Student: The surface for the binder to cover is a mostly helical patch on a CBS domain-containing protein, where methionines and other hydrophobic side chains lie among polar and charged ones.

The target sequence is: MKKVAEILREKANPPVVTVSPDSSVYDAIKTMAERSIGAVVVADGDEVLGMLTERDYARKIVLQDRSSRTTKVREIMTDSVFYVRPEDTREHCMALMTERHFRHLPVIQDKKLVGLVSIGDLVKDVMSEQKFIITELERYISGEHG

The starting minibinder, 67 residues long, is: SIPPEEMTDAQLVRASLDWARANPGNKDAQTIGFLASTLAGDDLDDEEDREIARMVRELYAILLNRN

Folding the sequences together gives this model.
């Protein structure tokens, strides 16, 4: 079965973006926009404390008429964070995301944050795998090597 | 049957879950079923949800043609 480590490698292994729990929500959202990402890991030094997503902002700030400039990340972040390891399977991530209603999972190795996997990453990975298989079958059927 | 690109989101979710239930030993069906279940809990209110649904629809079409 495909492993989380393989998925992270295919993402070009970009640096995981973290923010302080004491940062303003505004600064966290600005960081997401600048980096073209939908989620950041909330950390205090090496300790992962939670996750903040654009979905959290929409539902916990905008719809509740709060100020993002005066609200700290710790106040609205998801602090019941489950994580996965590089050796965990793609299917394990899918099950965890479905069971716990998460769309992002931090990847931890040796107590260190090494990546982030989203549900979109999982779908894209499955898509790429299936397109590759179809392409190889089409090439075989066309007689290029037959 | 209705092509995935012509299904409503509700039809897509139902078809994917039915396929997964009918084919417990088929990893492709199980994958589609898991992804579809994440959409069943949302109204597809943002662009990420819509992008995921579009990708699931395309993937479902690919996997049905293979199976």

How are mutations in the binder judged?

Tutor: Both the structures and the changes in binding are computed predictions, with no laboratory measurement behind them. Each candidate is built from the best design so far, the incumbent, and compared with it.

Student: Do F34L, L59Q and R66Q sacrifice binding strength?

Tutor: Yes, predicted strength falls. Binder helix 2 loses an aromatic ring, and helix 3 a hydrophobic side chain and a charge. Neither design docks convincingly, so contacts cannot explain the drop.

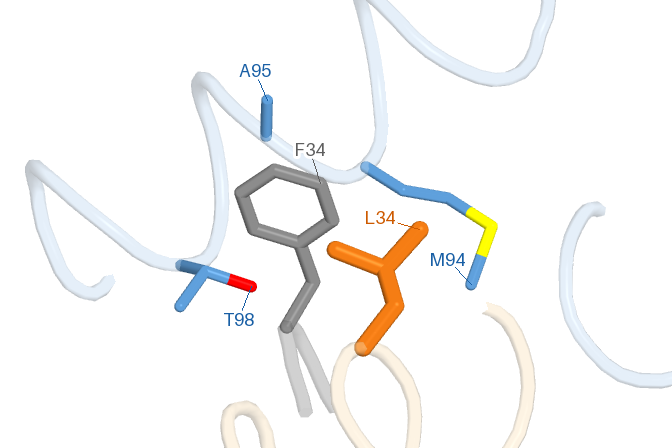
F34L is shown near target Met94, Ala95 and Thr98, with the old side chain gray, the new one orange and target residues blue. Dashes in these pictures mark polar contacts in a single prediction; a bond that most other predictions lack is treated as absent in the text.

Student: Does M55W strengthen the binder's hold?

Tutor: No, predicted binding stays roughly where it is. With a bulky tryptophan on helix 3, the binder still has no reliable placement.

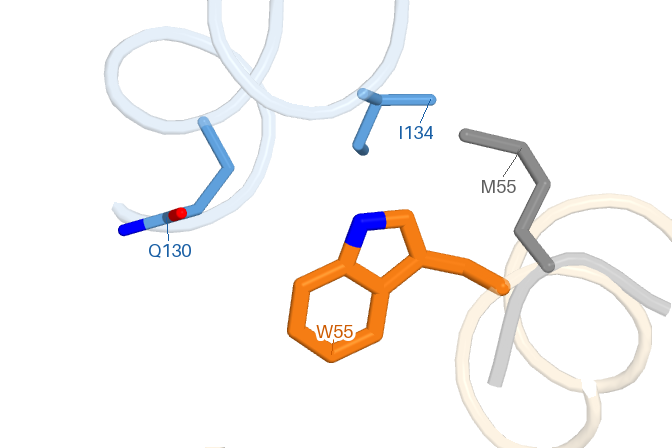
M55W appears near target Gln130 and Ile134, with the old binder laid onto the new pose.

Student: Gain, loss or no change from V56M?

Tutor: No change is predicted. This longer, more flexible side chain on helix 3 leaves the docking uncertain.

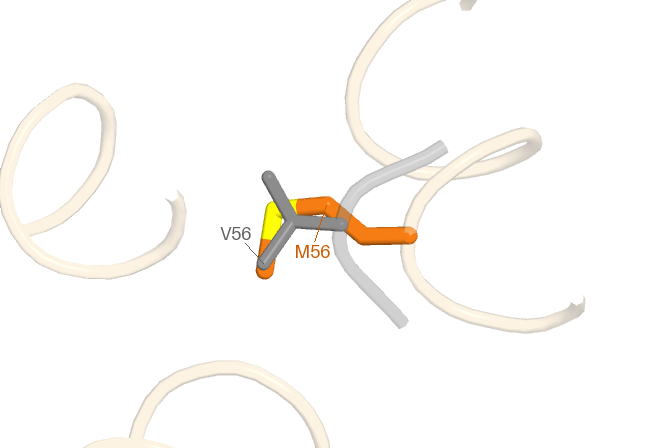
V56M is shown with no target residue close enough to draw.

Student: Do L35K, D46W and L59T cost binding strength?

Tutor: Yes, modelled binding weakens, and the start remains the incumbent. Leucines on helices 2 and 3 turn polar and a loop gains tryptophan, but there is no trustworthy interface to interpret.

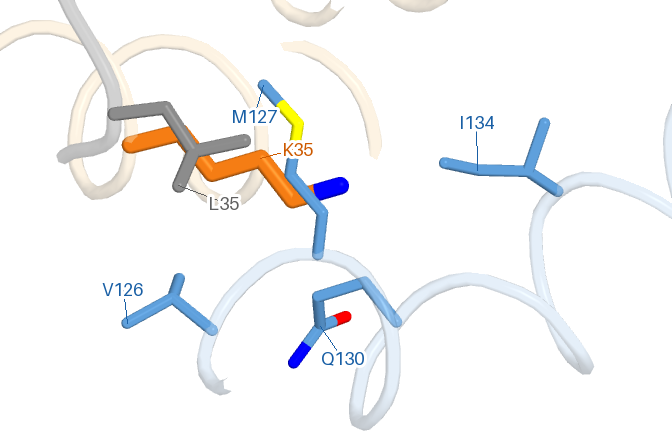
L35K appears with target Val126, Met127, Gln130 and Ile134, the old binder overlaid on the new pose.

Student: Does D42L tighten the hold?

Tutor: Yes, predicted binding is far stronger, and this becomes the incumbent. The binder now docks confidently, yet Leu42, in a loop, only grazes target Arg103. That hardly explains the gain; removing aspartate's charge may matter more than adding leucine.

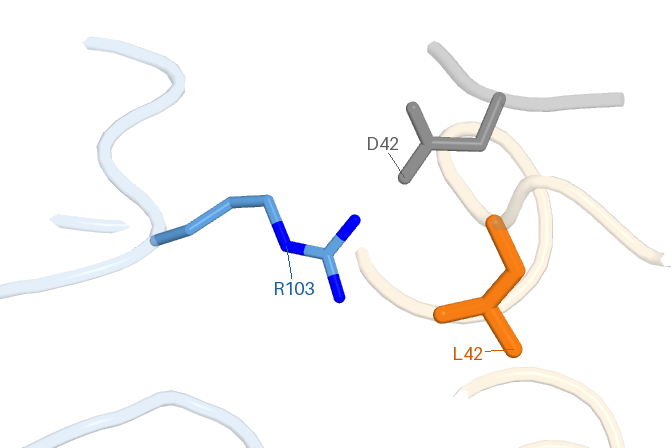
D42L appears beside target Arg103, the old binder overlaid on the new pose.

Student: Gain, loss or no change from S37Q, L59M and L63S?

Tutor: A large predicted loss. Position 37 still meets target Thr98, but the binder shifts: position 59 trades target Val126 for Ile134, and position 63 trades Gln130 for Ile134. Binder Gln30 loses target Glu91, and binder Phe34 loses target Val123. New contacts near the binder's N-terminus apparently cannot compensate.

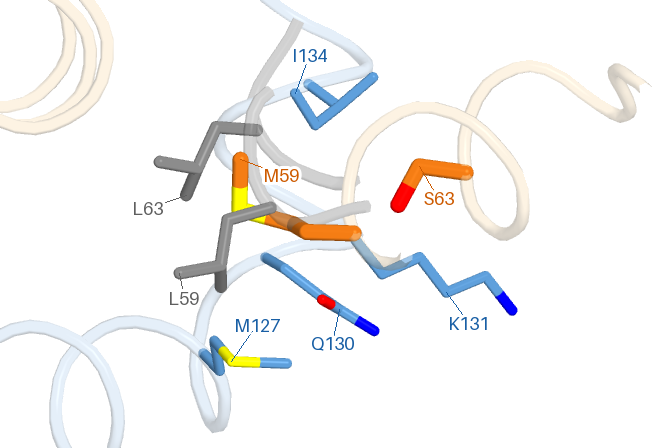
L59M and L63S appear with target Met127, Gln130, Lys131 and Ile134, the old binder overlaid on the new pose.

Student: Do V13I, A15V and L63M sacrifice strength?

Tutor: No, predicted strength is preserved, and the incumbent stays. Positions 13 and 15, on helix 1, make no lasting target contact. Met63 rests against target Gln130 as leucine does, and binder Thr31 picks up target Met94.

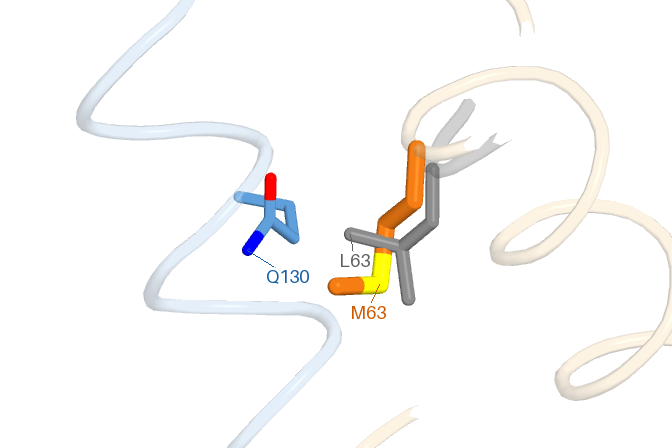
L63M is shown beside target Gln130.

Student: Do L35F, I52L and V56L strengthen binding?

Tutor: No, computed binding gets far weaker. Leu35 only brushes target Val123, whereas Phe35 presses on Met94, Ile119 and Val123. Position 52 moves from target Gly120 to Val123, which position 56 still touches. Binder Phe34 loses that valine and Gln30 loses target Glu91, while binder Glu48 nears the like-charged target Glu54. The added packing may displace better contacts.

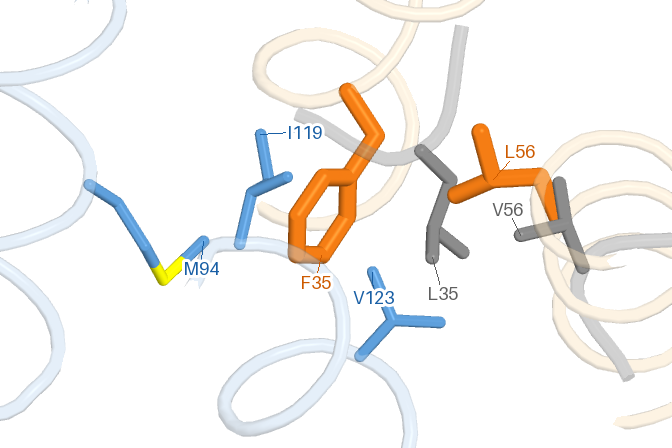
L35F and V56L are shown with target Met94, Ile119 and Val123.

Student: Gain, loss or no change from I52L, M55L and V56L?

Tutor: A large predicted loss, with no dependable docking. In the incumbent, these helix 3 residues cover target Gly120, Val123, Lys124 and Met127. All remain hydrophobic, so shape probably matters, though no single mutation can be blamed.

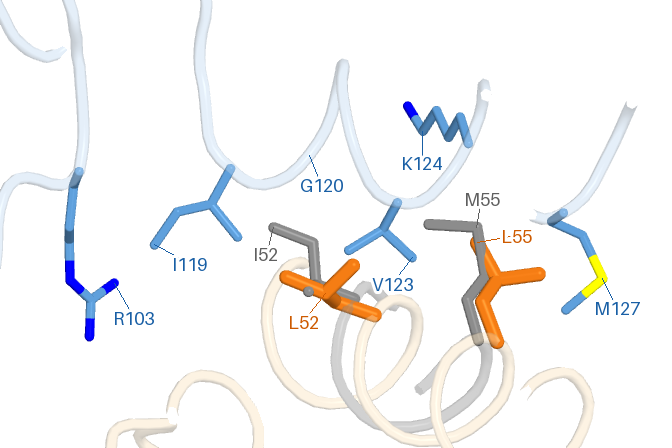
M55L and I52L are shown with target residues including Gly120, Val123, Lys124 and Met127.

Student: Does G41E give up any strength?

Tutor: No, expected strength holds. Gly41, on helix 2, skims target Arg103, while glutamate reaches target His101 to pack and form a hydrogen bond. That brings no clear benefit, so the incumbent stays.

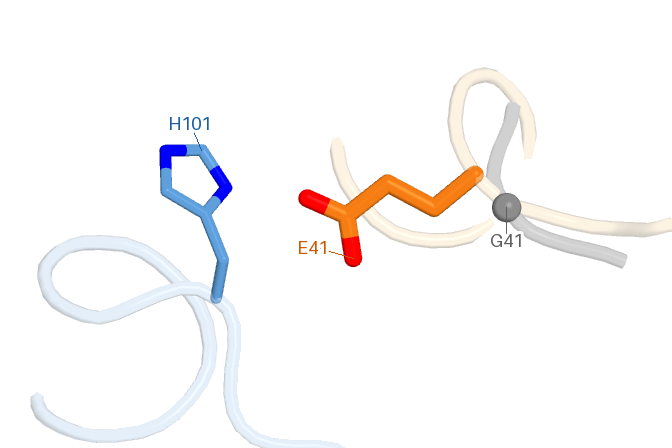
G41E is shown beside target His101.

Student: Does L42R improve the grip?

Tutor: No, predicted binding is far weaker. Leucine's light touch on target Arg103 gives way to uncertain docking. Repulsion between arginines is plausible, but aspartate also fares poorly, suggesting that this loop position dislikes either charge.

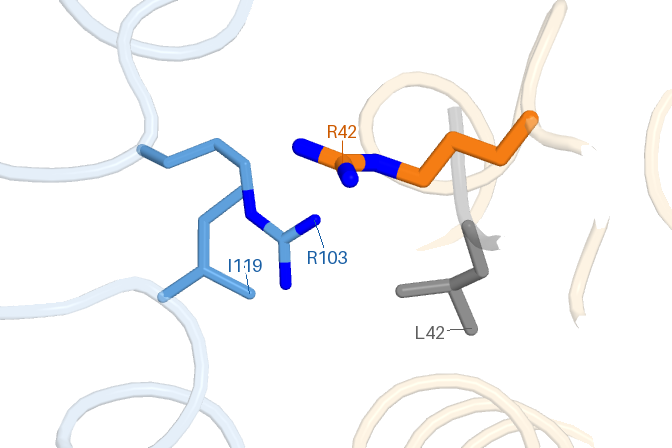
L42R appears near target Arg103 and Ile119, the variant overlaid on the earlier pose.

Student: Gain, loss or no change from F34S?

Tutor: A large computed loss. Phe34, on helix 2, nestles among target Met94, Met97, Ile119, Leu122 and Val123. Serine offers only a backbone hydrogen bond with target Thr98. The binder shifts, separating its Gln30 from target Glu91 and its Met55 from target Met127. This lone mutation suggests that the ring is a hydrophobic anchor.

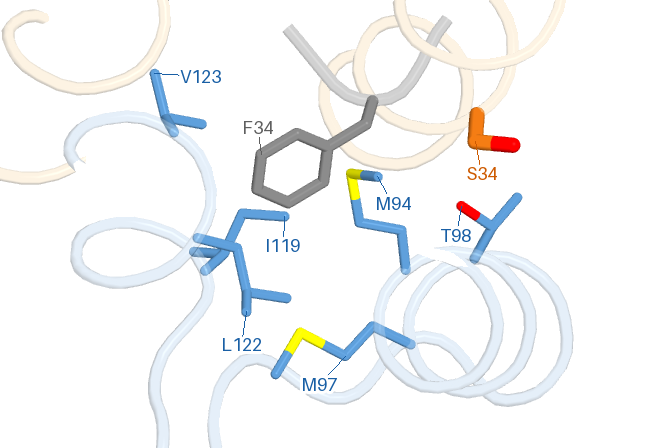
F34S is shown with target Met94, Met97, Thr98, Ile119, Leu122 and Val123.

Student: Do L35F, L44F and M55L sacrifice strength?

Tutor: Yes, a great deal in the prediction. Phe35 gains packing against target Leu122, Val123 and Val126, but Leu55 keeps only Val123, dropping methionine's contacts with Lys124 and Met127. Loop position 44 stays uninvolved. As in the other Phe35 candidate, binder Gln30 and Phe34 lose contacts, hinting that a neighboring ring crowds the anchor.

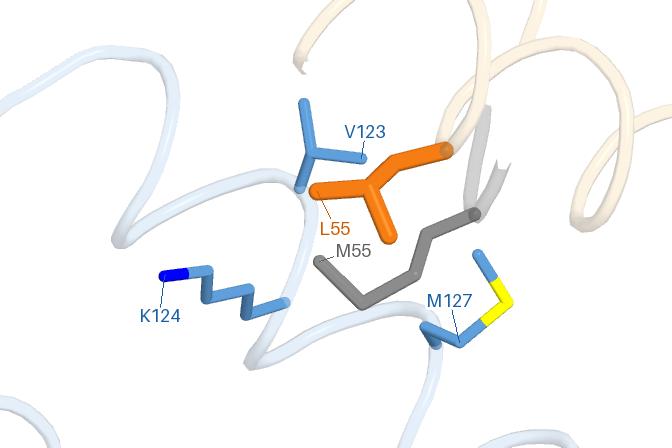
M55L is shown with target Val123, Lys124 and Met127.

Student: Do F34S, L59A and R66Q strengthen the hold?

Tutor: No, modelled binding is far weaker and the placement unreliable. Besides the ring, this removes Leu59, which lies against target Val126, Met127 and Gln130, and Arg66, which hydrogen-bonds to that glutamine. F34S is very damaging alone, so the others' share is unknown.

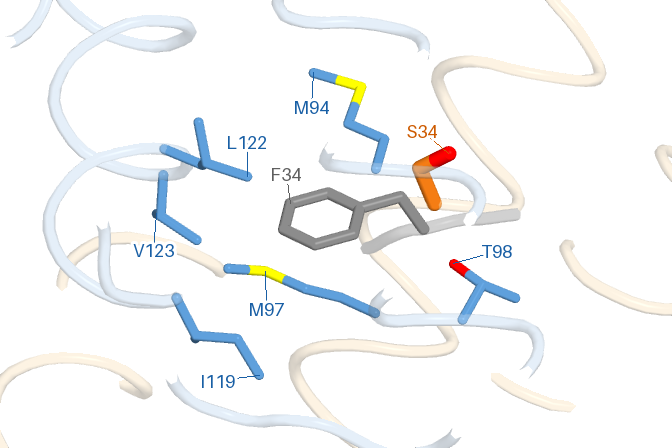
F34S appears with target residues including Met94, Met97 and Leu122, the variant overlaid on the earlier pose.

Student: Gain, loss or no change from L35K, E48Q and I62F?

Tutor: A large predicted loss, without a settled pose. In the incumbent, Leu35 grazes target Val123, Glu48 has no steady partner, and Ile62 meets target Gln130 and Ile134. Lysine may put charge too near a hydrophobic surface, or phenylalanine may be too bulky; the effects cannot be separated.

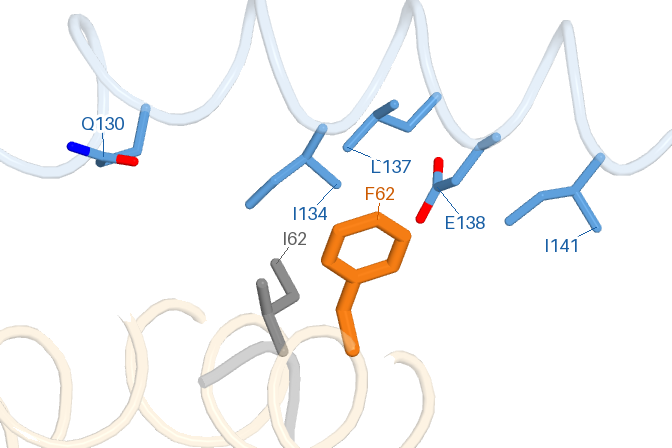
I62F is shown with target Gln130, Ile134, Leu137, Glu138 and Ile141.

Student: Do A15V, G41E and Y60L cost strength?

Tutor: No, predicted strength improves, making this the incumbent. Glu41 again bonds to target His101, while positions 15 and 60 have no steady target contact before or after. Binder Phe34, Ser37 and Thr38 lose target Val123, Thr98 and Ile119, respectively. G41E alone is neutral, so the contacts do not explain the gain; packing within the binder might.

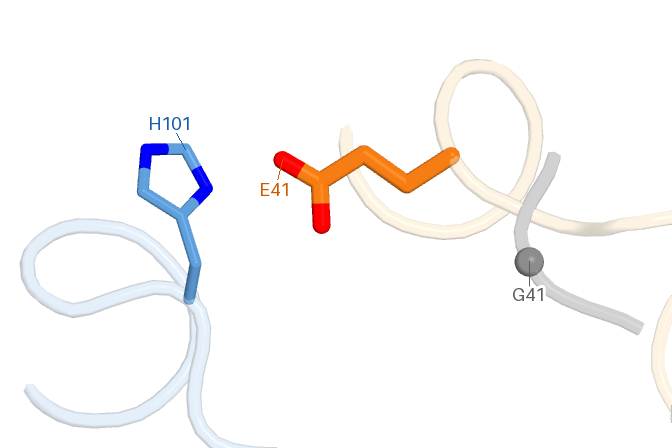
G41E is shown next to target His101.

Student: Do E6D, L42A and L63M strengthen binding?

Tutor: No, predicted binding stays about level, and they are not kept. Loop position 6 remains off the interface, Met63 keeps target Gln130, and binder Thr31 and Phe34 gain target Met94 and Val123, respectively. Ala42 gives up the faint contact with target Arg103, fitting the idea that this position mainly needs to be uncharged.

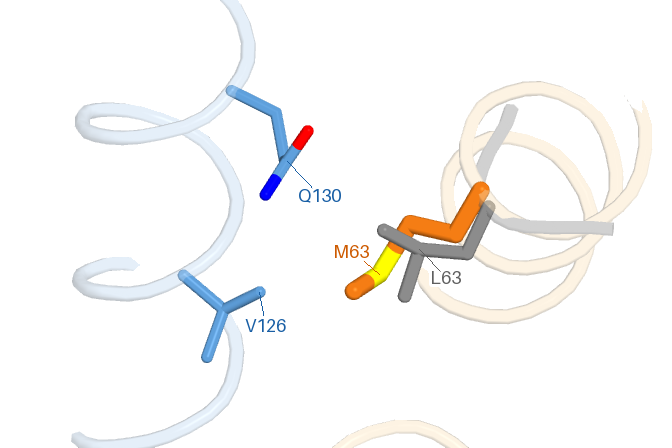
L63M is shown with target Val126 and Gln130.

Student: Gain, loss or no change from E41D?

Tutor: No change is expected, so Glu41 stays. The shorter aspartate loses packing against target His101 but keeps the hydrogen bond, while binder Phe34 and Thr38 regain target Val123 and Ile119. Either acid seems to fit.

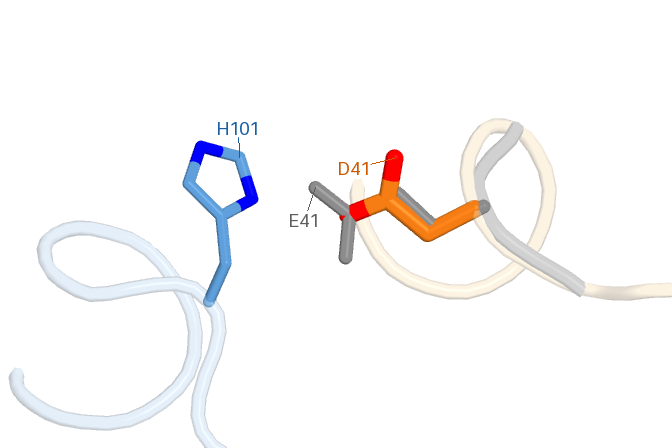
E41D is shown beside target His101.

Student: Which design comes out best overall?

Tutor: The one carrying D42L, A15V, G41E and Y60L, which docks confidently and is predicted to bind far better than the start.

Its sequence is: SIPPEEMTDAQLVRVSLDWARANPGNKDAQTIGFLASTLAELDLDDEEDREIARMVRELLAILLNRN

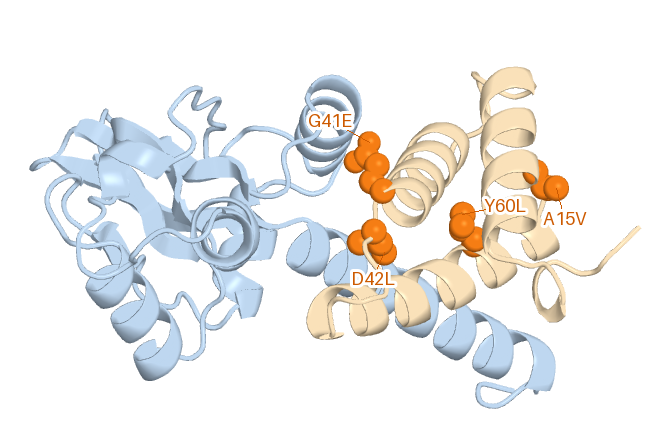
The final complex shows the target in pale blue and the binder in pale orange, with side chains that differ from the start as orange spheres.

Student: What does this target want from a binder?

Tutor: The predictions favor a hydrophobic center built from two binder helices. On helix 2, aromatic Phe34 sits against target Met94, Met97 and Leu122. On helix 3, branched Ile52 and Val56, flexible Met55, and aliphatic Leu59, Ile62 and Leu63 follow the target helix from Gly120 to Ile134, though the evidence for these comes mostly from grouped mutations.

Polar contacts surround that center. Binder Gln30 hydrogen-bonds to the backbone of target Glu91, binder Arg66 bonds to target Gln130, and binder Asp49 forms salt bridges with target Arg55 and Arg103; none is tested alone. An acid at binder position 41 can engage target His101, although improvement appears only alongside Val15 and Leu60.

The predictions also favor an uncharged residue at binder position 42 and disfavor shrinking Phe34. Less certainly, they argue against a ring or a charge at position 35, and against swapping the side chains at 52, 55 and 56 for leucines, however conservative that looks.